# Nanobody substitutions against a YciI family protein

The target was a YciI family protein from Burkholderiaceae.

Target sequence: MHHVVHCLDHPNVGDRRQASQNDHRAHLQGAPGKLLVAGPLVQGEDQAVIGSFFLYEDATAEQVESFLRNDPLNKAGVWKSVEVRELVKRIDNR

Starting nanobody, numbered sequentially along the chain: QVQLQESGGGLVQAGGSLRLSCAASGINIDYNNVAWYRQTPGKQRERIAIILITGRANYVDSVKGRFTISRDDAKNTMYLQMNSLIPEDTAVYYCNLRMEYPDGSRDFWGRGTQVTVSS

Here is the predicted structure of the unmutated complex.
């Protein structure tokens, strides 16, 4: 089973995001199941950071949601929205 | 505390090559846009190469084809490979890290390293 996580940032959180980034990376090492993809979402020609994206394999929605609640970025109030959706993976050309 | 430290500058003959390094601490380069600038006396600092958070690189025309920007995210270090150097490349070279957000940006700068190209 796969879960997609789509997070969008609050305005004016750049300094908070930067300050929490090392703790966030350390947190991700304890991800439930297998964290296949993780990275920031960007927008515009300057590629400004607007959010975060994750793809989990072999973890339940409850495990993923609990893990996100404890993410240092979330605890620091970086994310305005956090959406978790189950994905049926049909193509994977990684 | 964020620090950027350049190395690899020096004196080189025209036609030669140099590789500049910029080691970052207190900040992660793979989450930010990183660039090389250069400055000659009496002129404003000029961005000559940038590598965006996506990994896409852009160059000014005067260095395109001769210079290559790259990064090693595991070492938290970016590089500028400079080939076919000409005397006009003589400058102080600065590494730059820029945090880009929709509501603002923040720059961090290295101290600079001198590159001198003799004819």
């Amino acid at each position: 089973m796969h879960h997609v996580v789509h997070c969008l940032d609050h305005p004016n959180v750049g300094d908070r995001r930067q300050a929490s980034q090392n703790d966030h990376r350390a947190h991700l090492q304890g991800a439930p199941g297998k964290l296949l993809v993780a990275g920031p979402l960007v927008q515009g020609e300057d590629q400004a950071v607007i959010g975060s994206f994750f793809l989990y394999e072999d973890a339940t929605a409850e495990q993923v949601e609990s893990f996100l609640r404890n993410d240092p970025l979330n605890k620091a109030g970086v994310w305005k929205s956090v959406e978790v959706r189950e994905l049926v993976k049909r193509i994977d050309n990684r | 505390q964020v620090q950027l430290q350049e190395s690899g500058g020096g004196l080189v003959q025209a036609g030669g090559s140099l590789r500049l390094s910029c080691a970052a601490s207190g900040i992660n380069i793979d989450y930010n846009n990183v660039a090389w600038y250069r400055q000659t006396p009496g002129k404003q600092r000029e961005r000559i190469a940038i590598i965006l958070i996506t990994g896409r690189a852009n160059y000014v025309d005067s260095v395109k084809g001769r210079f290559t920007i790259s990064r090693d995210d595991a070492k938290n270090t970016m590089y500028l490979q400079m080939n076919s150097l000409i005397p006009e490349d003589t400058a102080v070279y600065y590494c730059n890290l820029r945090m880009e957000y929709p509501d603002g940006s923040r720059d961090f700068w290295g101290r600079g390293t001198q590159v001198t190209v003799s004819s």

All structures and effects on binding were computed predictions, not measurements.

## Alanine for Tyr31, glutamate for Ile53

The first variant put alanine in place of Tyr31 in the binder's CDR1 and glutamate in place of Ile53 in CDR2. The tyrosine had rested against target Gln21 and Pro40, the isoleucine against target Val42 and Gln47.

The pair ranked far worse than the start, which remained the running best. No reliable binding arrangement emerged. Losing an aromatic ring or placing a charge beside a nonpolar valine could each have been responsible.

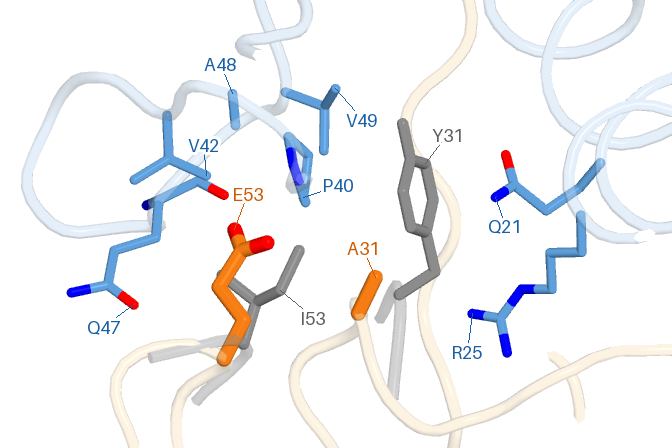
Substitutions Tyr31 to alanine and Ile53 to glutamate, overlaid on the earlier pose, with old side chains gray, new ones orange, and target residues including Gln21, Pro40, Val42 and Gln47 blue. Only one of the repeated predictions is pictured each time, with dashes for its possible hydrogen bonds; the text goes by what most predictions agree on, which may be fewer bonds.

## Isoleucine for Met99, valine for Tyr101

CDR3 received isoleucine in place of Met99, which had touched target Gln18, and valine in place of Tyr101. The tyrosine had contacted target Gly14 and Val49 and hydrogen-bonded to the Gly14 backbone.

Predicted binding was essentially unchanged, so the start was kept. The binder shifted, bringing both new residues against target Asp15 and Ile99 against Gly14. New backbone hydrogen bonds from binder Asn28 and Glu100 may have offset the lost contacts.

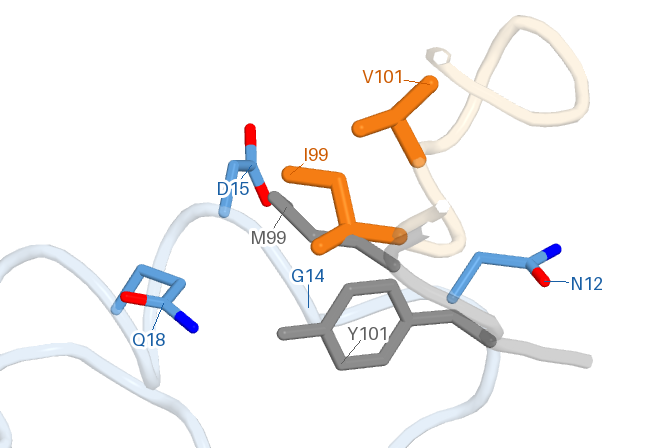
Isoleucine at 99 and valine at 101 near target Gly14, Asp15 and Gln18, with the old binder overlaid.

## Alanine for Asn28, serine for Arg106

This variant carried alanine in place of Asn28 in CDR1 and serine in place of Arg106 in CDR3. The asparagine had hydrogen-bonded to target Asn22 and touched Arg25, while the arginine had formed a salt bridge with target Asp15.

It ranked level with the start and was set aside. Ala28 still touched Arg25, and Ser106 hydrogen-bonded to Asp15. New hydrogen bonds from binder Gly26 and Asn32 possibly compensated for the losses.

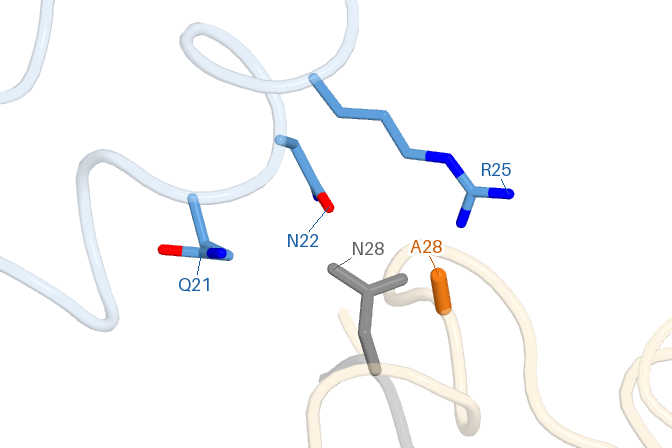
Alanine in place of Asn28, beside target Gln21, Asn22 and Arg25.

## Phenylalanine for Tyr101

Phenylalanine in place of binder Tyr101 removed only the hydroxyl from the residue that had hydrogen-bonded to target Gly14.

The result was a predicted loss, and the start stayed. The ring left target Gly14 and Val49 for Asp15, and binder Thr54 lost its backbone bond to target Gln47. The hydroxyl probably helped position this version of the loop, although valine had lacked it without penalty when paired with Ile99.

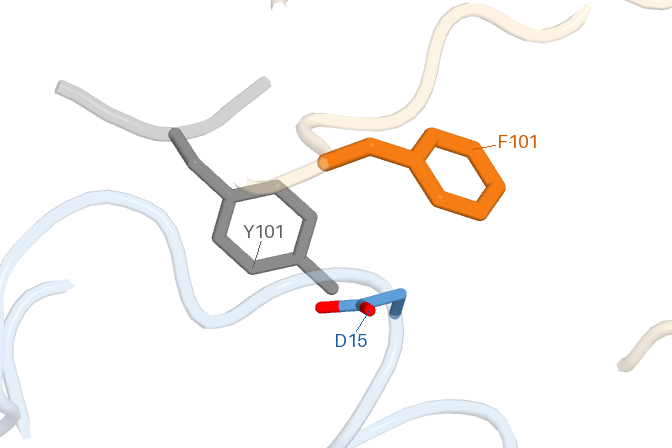
Phenylalanine in place of Tyr101 near target Asp15, with the old binder overlaid.

## Leucine for Arg56, glycine for Asp103

Leucine in place of Arg56 changed a CDR2 residue with no consistent target contact. It came with glycine in place of Asp103, a CDR3 residue that had touched target Asn12 and hydrogen-bonded to its backbone.

Predicted binding improved, making this the running best. Gly103 only grazed Asn12, but binder Pro102 gained a backbone bond with it. Binder Tyr101 also met Asn12, giving up its Gly14 hydrogen bond and Val49 contact. Glycine's flexibility may have let the loop resettle, though neither substitution was tested alone.

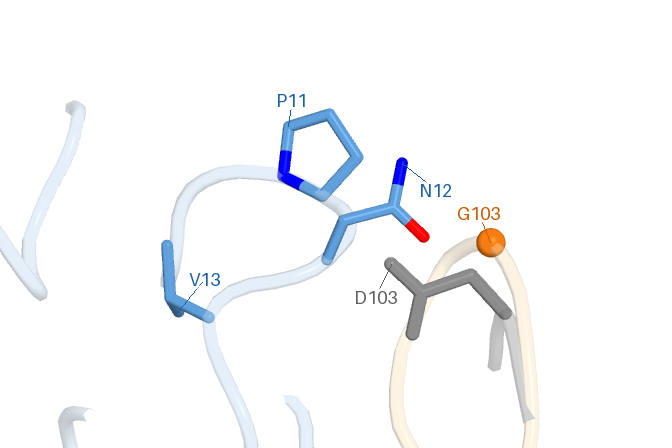
Glycine in place of Asp103, beside target Pro11, Asn12 and Val13.

## Threonine for Ile27, serine for Arg106

Next came threonine in place of Ile27, which had leaned on target Gln18 from CDR1, and serine in place of Arg106, the salt-bridge partner of target Asp15.

The predicted loss was large, and both were dropped. Thr27 scarcely reached the target, Ser106 hydrogen-bonded to Asp15, and binder Pro102 lost its backbone bond. The earlier tolerance of Ser106 cast suspicion on lost Ile27 packing, but the surrounding sequence had also changed.

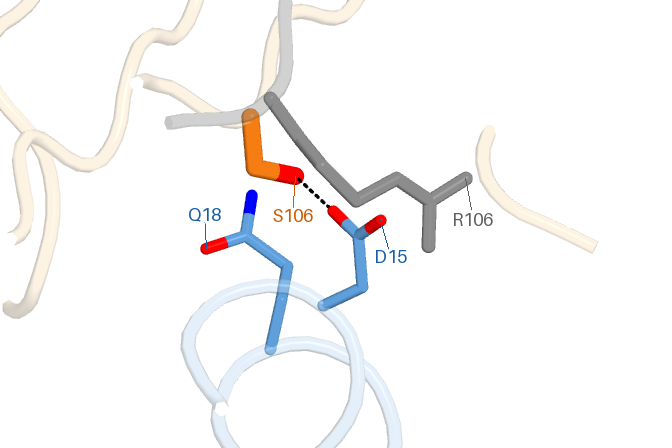
Serine in place of Arg106 near target Asp15 and Gln18, with the old binder overlaid.

## Serine for Asn33, lysine for Tyr101

The binder took serine in place of Asn33 in CDR1 and lysine in place of Tyr101. The asparagine had hydrogen-bonded to the backbone of target Asp46, and the tyrosine had lain against target Asn12 and Gly14.

This variant ranked far worse than the running best and was discarded. It could not be placed confidently on the target. Serine may have been too short for the bond, or lysine a poor substitute for a flat ring.

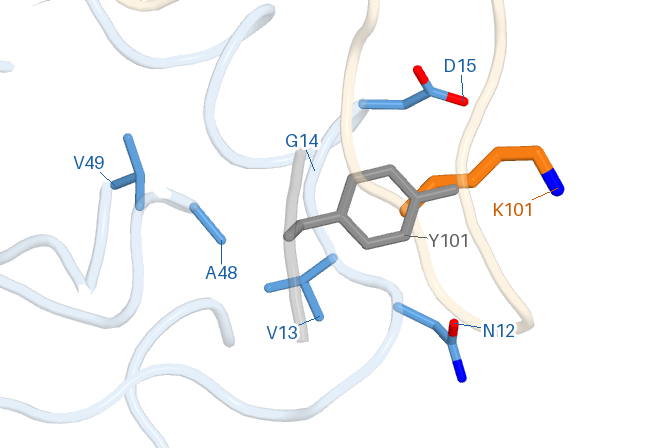
Lysine in place of Tyr101, overlaid on the earlier pose near target Asn12, Gly14 and Val49.

## Tyrosine for Ile53

Tyrosine in place of Ile53 enlarged the CDR2 side chain that had sat against target Val42 and Gln47.

Predicted binding was sharply reduced, so isoleucine stayed. The modelled complex was too uncertain to assign contacts. The site probably suited a compact nonpolar group, which would also fit the earlier variant containing Glu53.

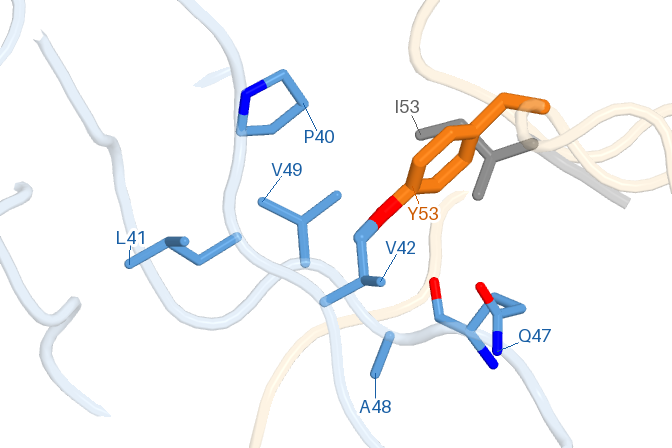
Tyrosine in place of Ile53, with target Pro40, Val42 and Gln47.

## Threonine for Tyr31, leucine for Gly104

Threonine in place of binder Tyr31 was paired with leucine in place of Gly104 in CDR3. The tyrosine had contacted target Pro40 and hydrogen-bonded to Gln21, whereas the glycine had only brushed target Asn12.

Together they were expected to reduce affinity, and neither was kept. Thr31 made only glancing contacts, Leu104 met target Gly14, and binder Pro102 lost its backbone bond. Either the missing ring or a disturbed CDR3 could have explained the decline.

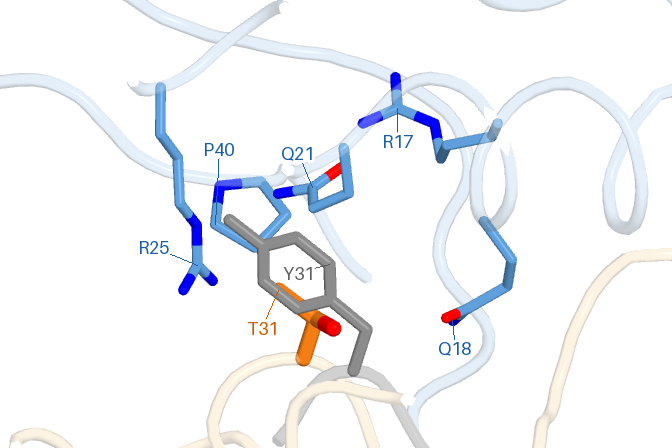
Threonine in place of Tyr31, near target Gln21, Arg25 and Pro40.

## Serine for Asn32

Serine in place of Asn32 shortened a CDR1 residue that had made only marginal contact with target Gln18.

The variant ranked worse, and asparagine was retained. Ser32 had no consistent partner, and binder Ile53, Met99 and Tyr101 each lost a contact, though Tyr101 found others. Local contacts did not explain the result; Asn32 may have supported the shape of the loops.

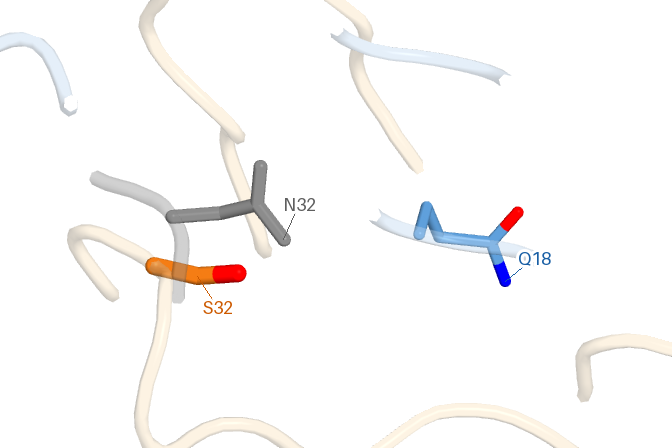
Serine in place of Asn32, with target Gln18.

## Arginine for Asn32, glycine for Tyr101

Arginine in place of binder Asn32, at the edge of target Gln18, accompanied glycine in place of Tyr101, whose ring had covered target Asn12 and Gly14.

A large predicted loss left the running best as it was. No dependable pose was found. Crowding by arginine and removal of the ring were both plausible causes.

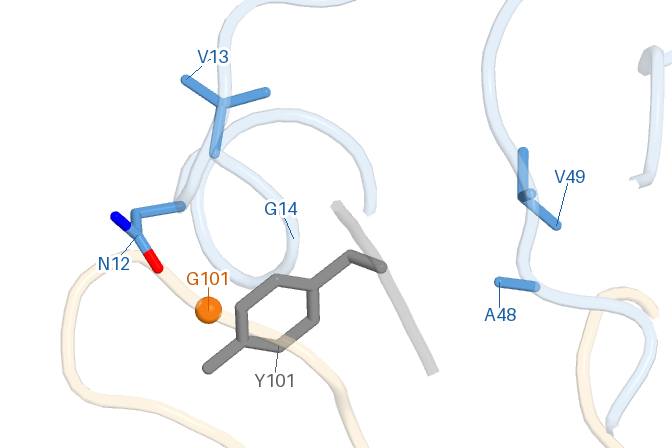
Glycine in place of Tyr101, overlaid on the earlier pose near target Asn12, Gly14 and Val49.

## Glutamate for Asp30, asparagine for Pro102

CDR1 received glutamate in place of Asp30, which had formed a salt bridge with target Arg25. CDR3 received asparagine in place of Pro102, which had touched target Pro11 and Ile50 and shared a backbone bond with Asn12.

The pair ranked better and became the running best. Glu30 preserved the salt bridge. Asn102 kept the Asn12 bond, added a backbone bond with target Val49, and hydrogen-bonded to the backbone of target Asp9. Unlike proline, asparagine can donate hydrogen bonds from both backbone and side chain. That was a plausible source of the gain, although Glu30 may have contributed.

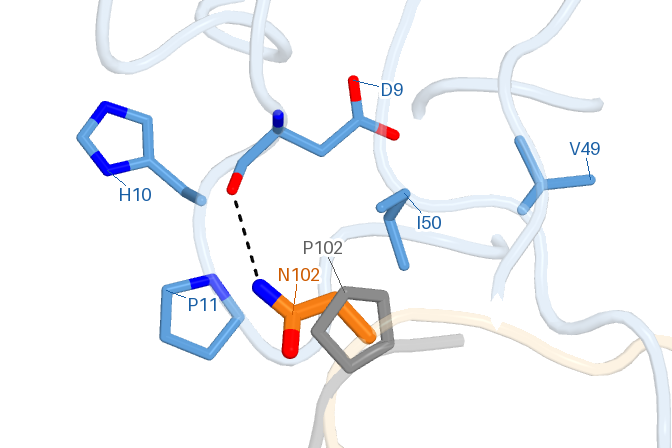
Asparagine in place of Pro102, among target Asp9, Pro11, Val49 and Ile50.

## Serine for Thr54

Serine in place of Thr54 removed a methyl group from CDR2. The threonine had pressed against target Gln47 and hydrogen-bonded to it through both backbone and side chain.

This substitution was expected to help and was carried forward. Ser54 kept both bonds, binder Ile53 gained a backbone bond to Gln47, and binder Leu52 reached target Asp46. The smaller residue probably let the two loops fit more closely.

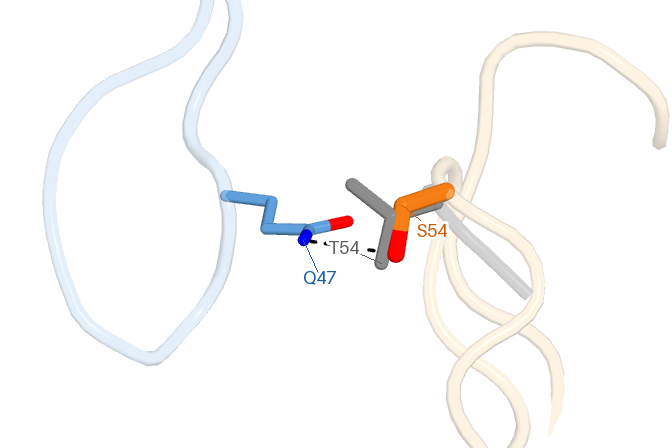
Serine in place of Thr54, beside target Gln47.

## Tryptophan for Glu30, lysine for Arg106

Tryptophan in place of Glu30 and lysine in place of Arg106 changed the binder's salt-bridge partners for target Arg25 and Asp15, respectively.

The ranking hardly moved, and neither was adopted. Trp30 lay against Arg25, while Lys106 maintained the bridge to Asp15. Aromatic rings can associate favorably with arginine, which may have made up for the lost charge pair.

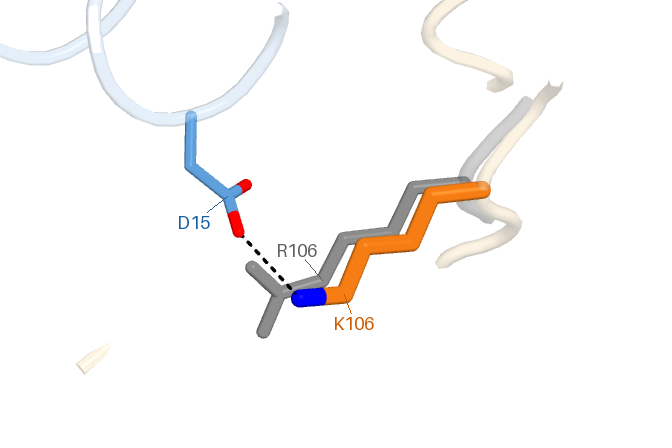
Lysine in place of Arg106, beside target Asp15.

## Isoleucine for Asn28, phenylalanine for Tyr101

This variant combined isoleucine in place of binder Asn28, which had hydrogen-bonded to target Asn22, with phenylalanine in place of Tyr101, which had contacted target Asn12 and Gly14.

Predicted binding was about the same, so the running best stood. Ile28 only skimmed the target helix, and Phe101 kept both ring contacts. The hydroxyl probably mattered less than in the starting design because its bond to Gly14 had already gone.

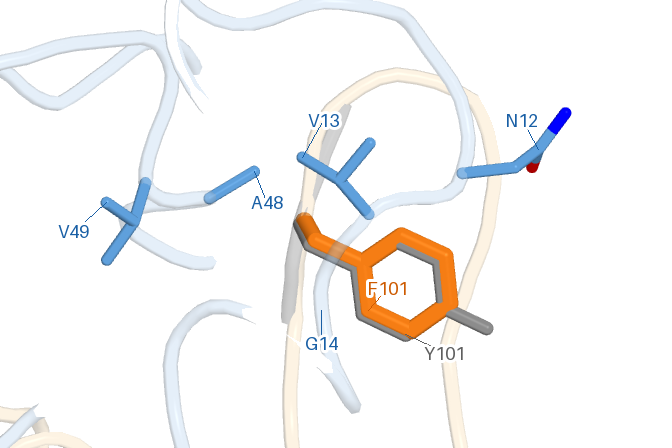
Phenylalanine in place of Tyr101, near target Asn12, Gly14 and Val49.

## Alanine for Glu100

CDR3 took alanine in place of Glu100. The glutamate had touched target Ala48 and the similarly charged Asp46, while sharing a backbone bond with target Val49.

A predicted gain made this the running best. Ala100 retained the Ala48 contact and Val49 bond, and binder Arg98 formed a salt bridge with Asp46. Removing the carboxylate likely exchanged repulsion for attraction at little cost, since the backbone supplied the hydrogen bond.

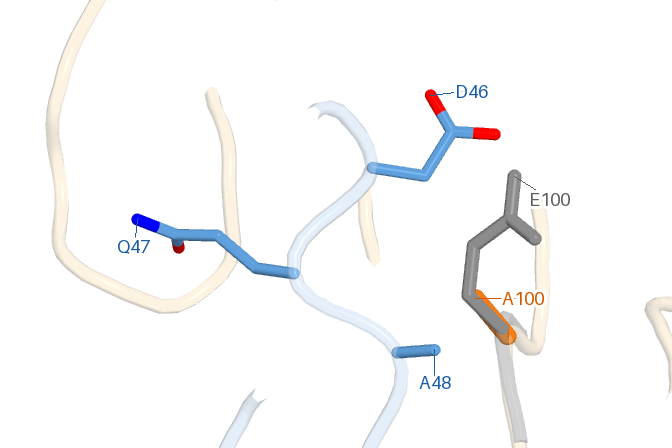
Alanine in place of Glu100, beside target Asp46, Gln47 and Ala48.

## Arginine for Tyr101

Arginine in place of binder Tyr101 put a positive charge where the ring had met target Asn12 and Gly14.

The substitution was expected to hurt and was not kept. Arg101 touched target Gly14 and Val49 and hydrogen-bonded to Gln18, but left Asn12. The new bond apparently did not repay the loss of a rigid aromatic surface.

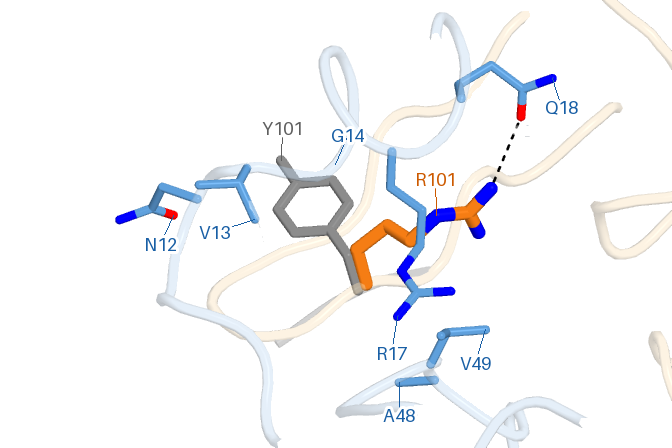
Arginine in place of Tyr101, near target Asn12, Gly14, Gln18 and Val49.

## Lysine for Arg106

Lysine in place of binder Arg106, which had rested on target Asp15 in a salt bridge, was now tried alone.

It ranked alongside the running best, and arginine stayed. Lys106 formed the same bridge, suggesting that either positive side chain could serve.

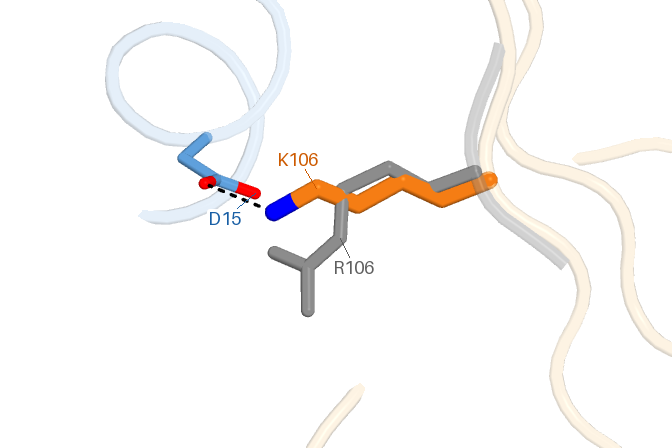
Lysine in place of Arg106, with target Asp15.

## The resulting design

The overall best was the variant that introduced Ala100, which also carried Glu30, Ser54, Leu56, Asn102 and Gly103. It ranked far better than the start, with a confidently predicted interface.

Final sequence: QVQLQESGGGLVQAGGSLRLSCAASGINIEYNNVAWYRQTPGKQRERIAIILISGLANYVDSVKGRFTISRDDAKNTMYLQMNSLIPEDTAVYYCNLRMAYNGGSRDFWGRGTQVTVSS

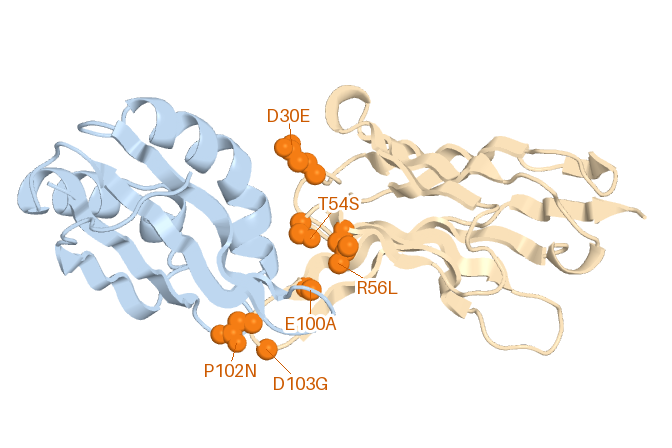
The whole final complex, with the target pale blue, the binder pale orange, and side chains that differ from the start as orange spheres.

## What this target wants from a binder

The predictions favored a CDR3 that hydrogen-bonded to the target's backbone at Asp9, Asn12 and Val49. This went with a small, uncharged residue at binder position 100, an aromatic ring at 101, asparagine at 102 and glycine at 103, though the last two each arrived with another substitution.

They also favored complementary charges: binder Arg98 facing target Asp46, arginine or lysine at 106 facing target Asp15, and glutamate at 30 facing target Arg25, where tryptophan was tolerated in a pair. Against target Val42 and Gln47, they preferred a compact isoleucine at binder position 53 and a small hydrogen-bonding serine at 54. In CDR1 they supported keeping Asn32 and, on evidence from paired substitutions only, the packing of Ile27 and Tyr31 and the hydrogen bond of Asn33. Position 28 appeared more permissive.

The predictions argued against a negative charge beside target Asp46, a bulky ring at binder position 53, and glycine or a long positive side chain at 101.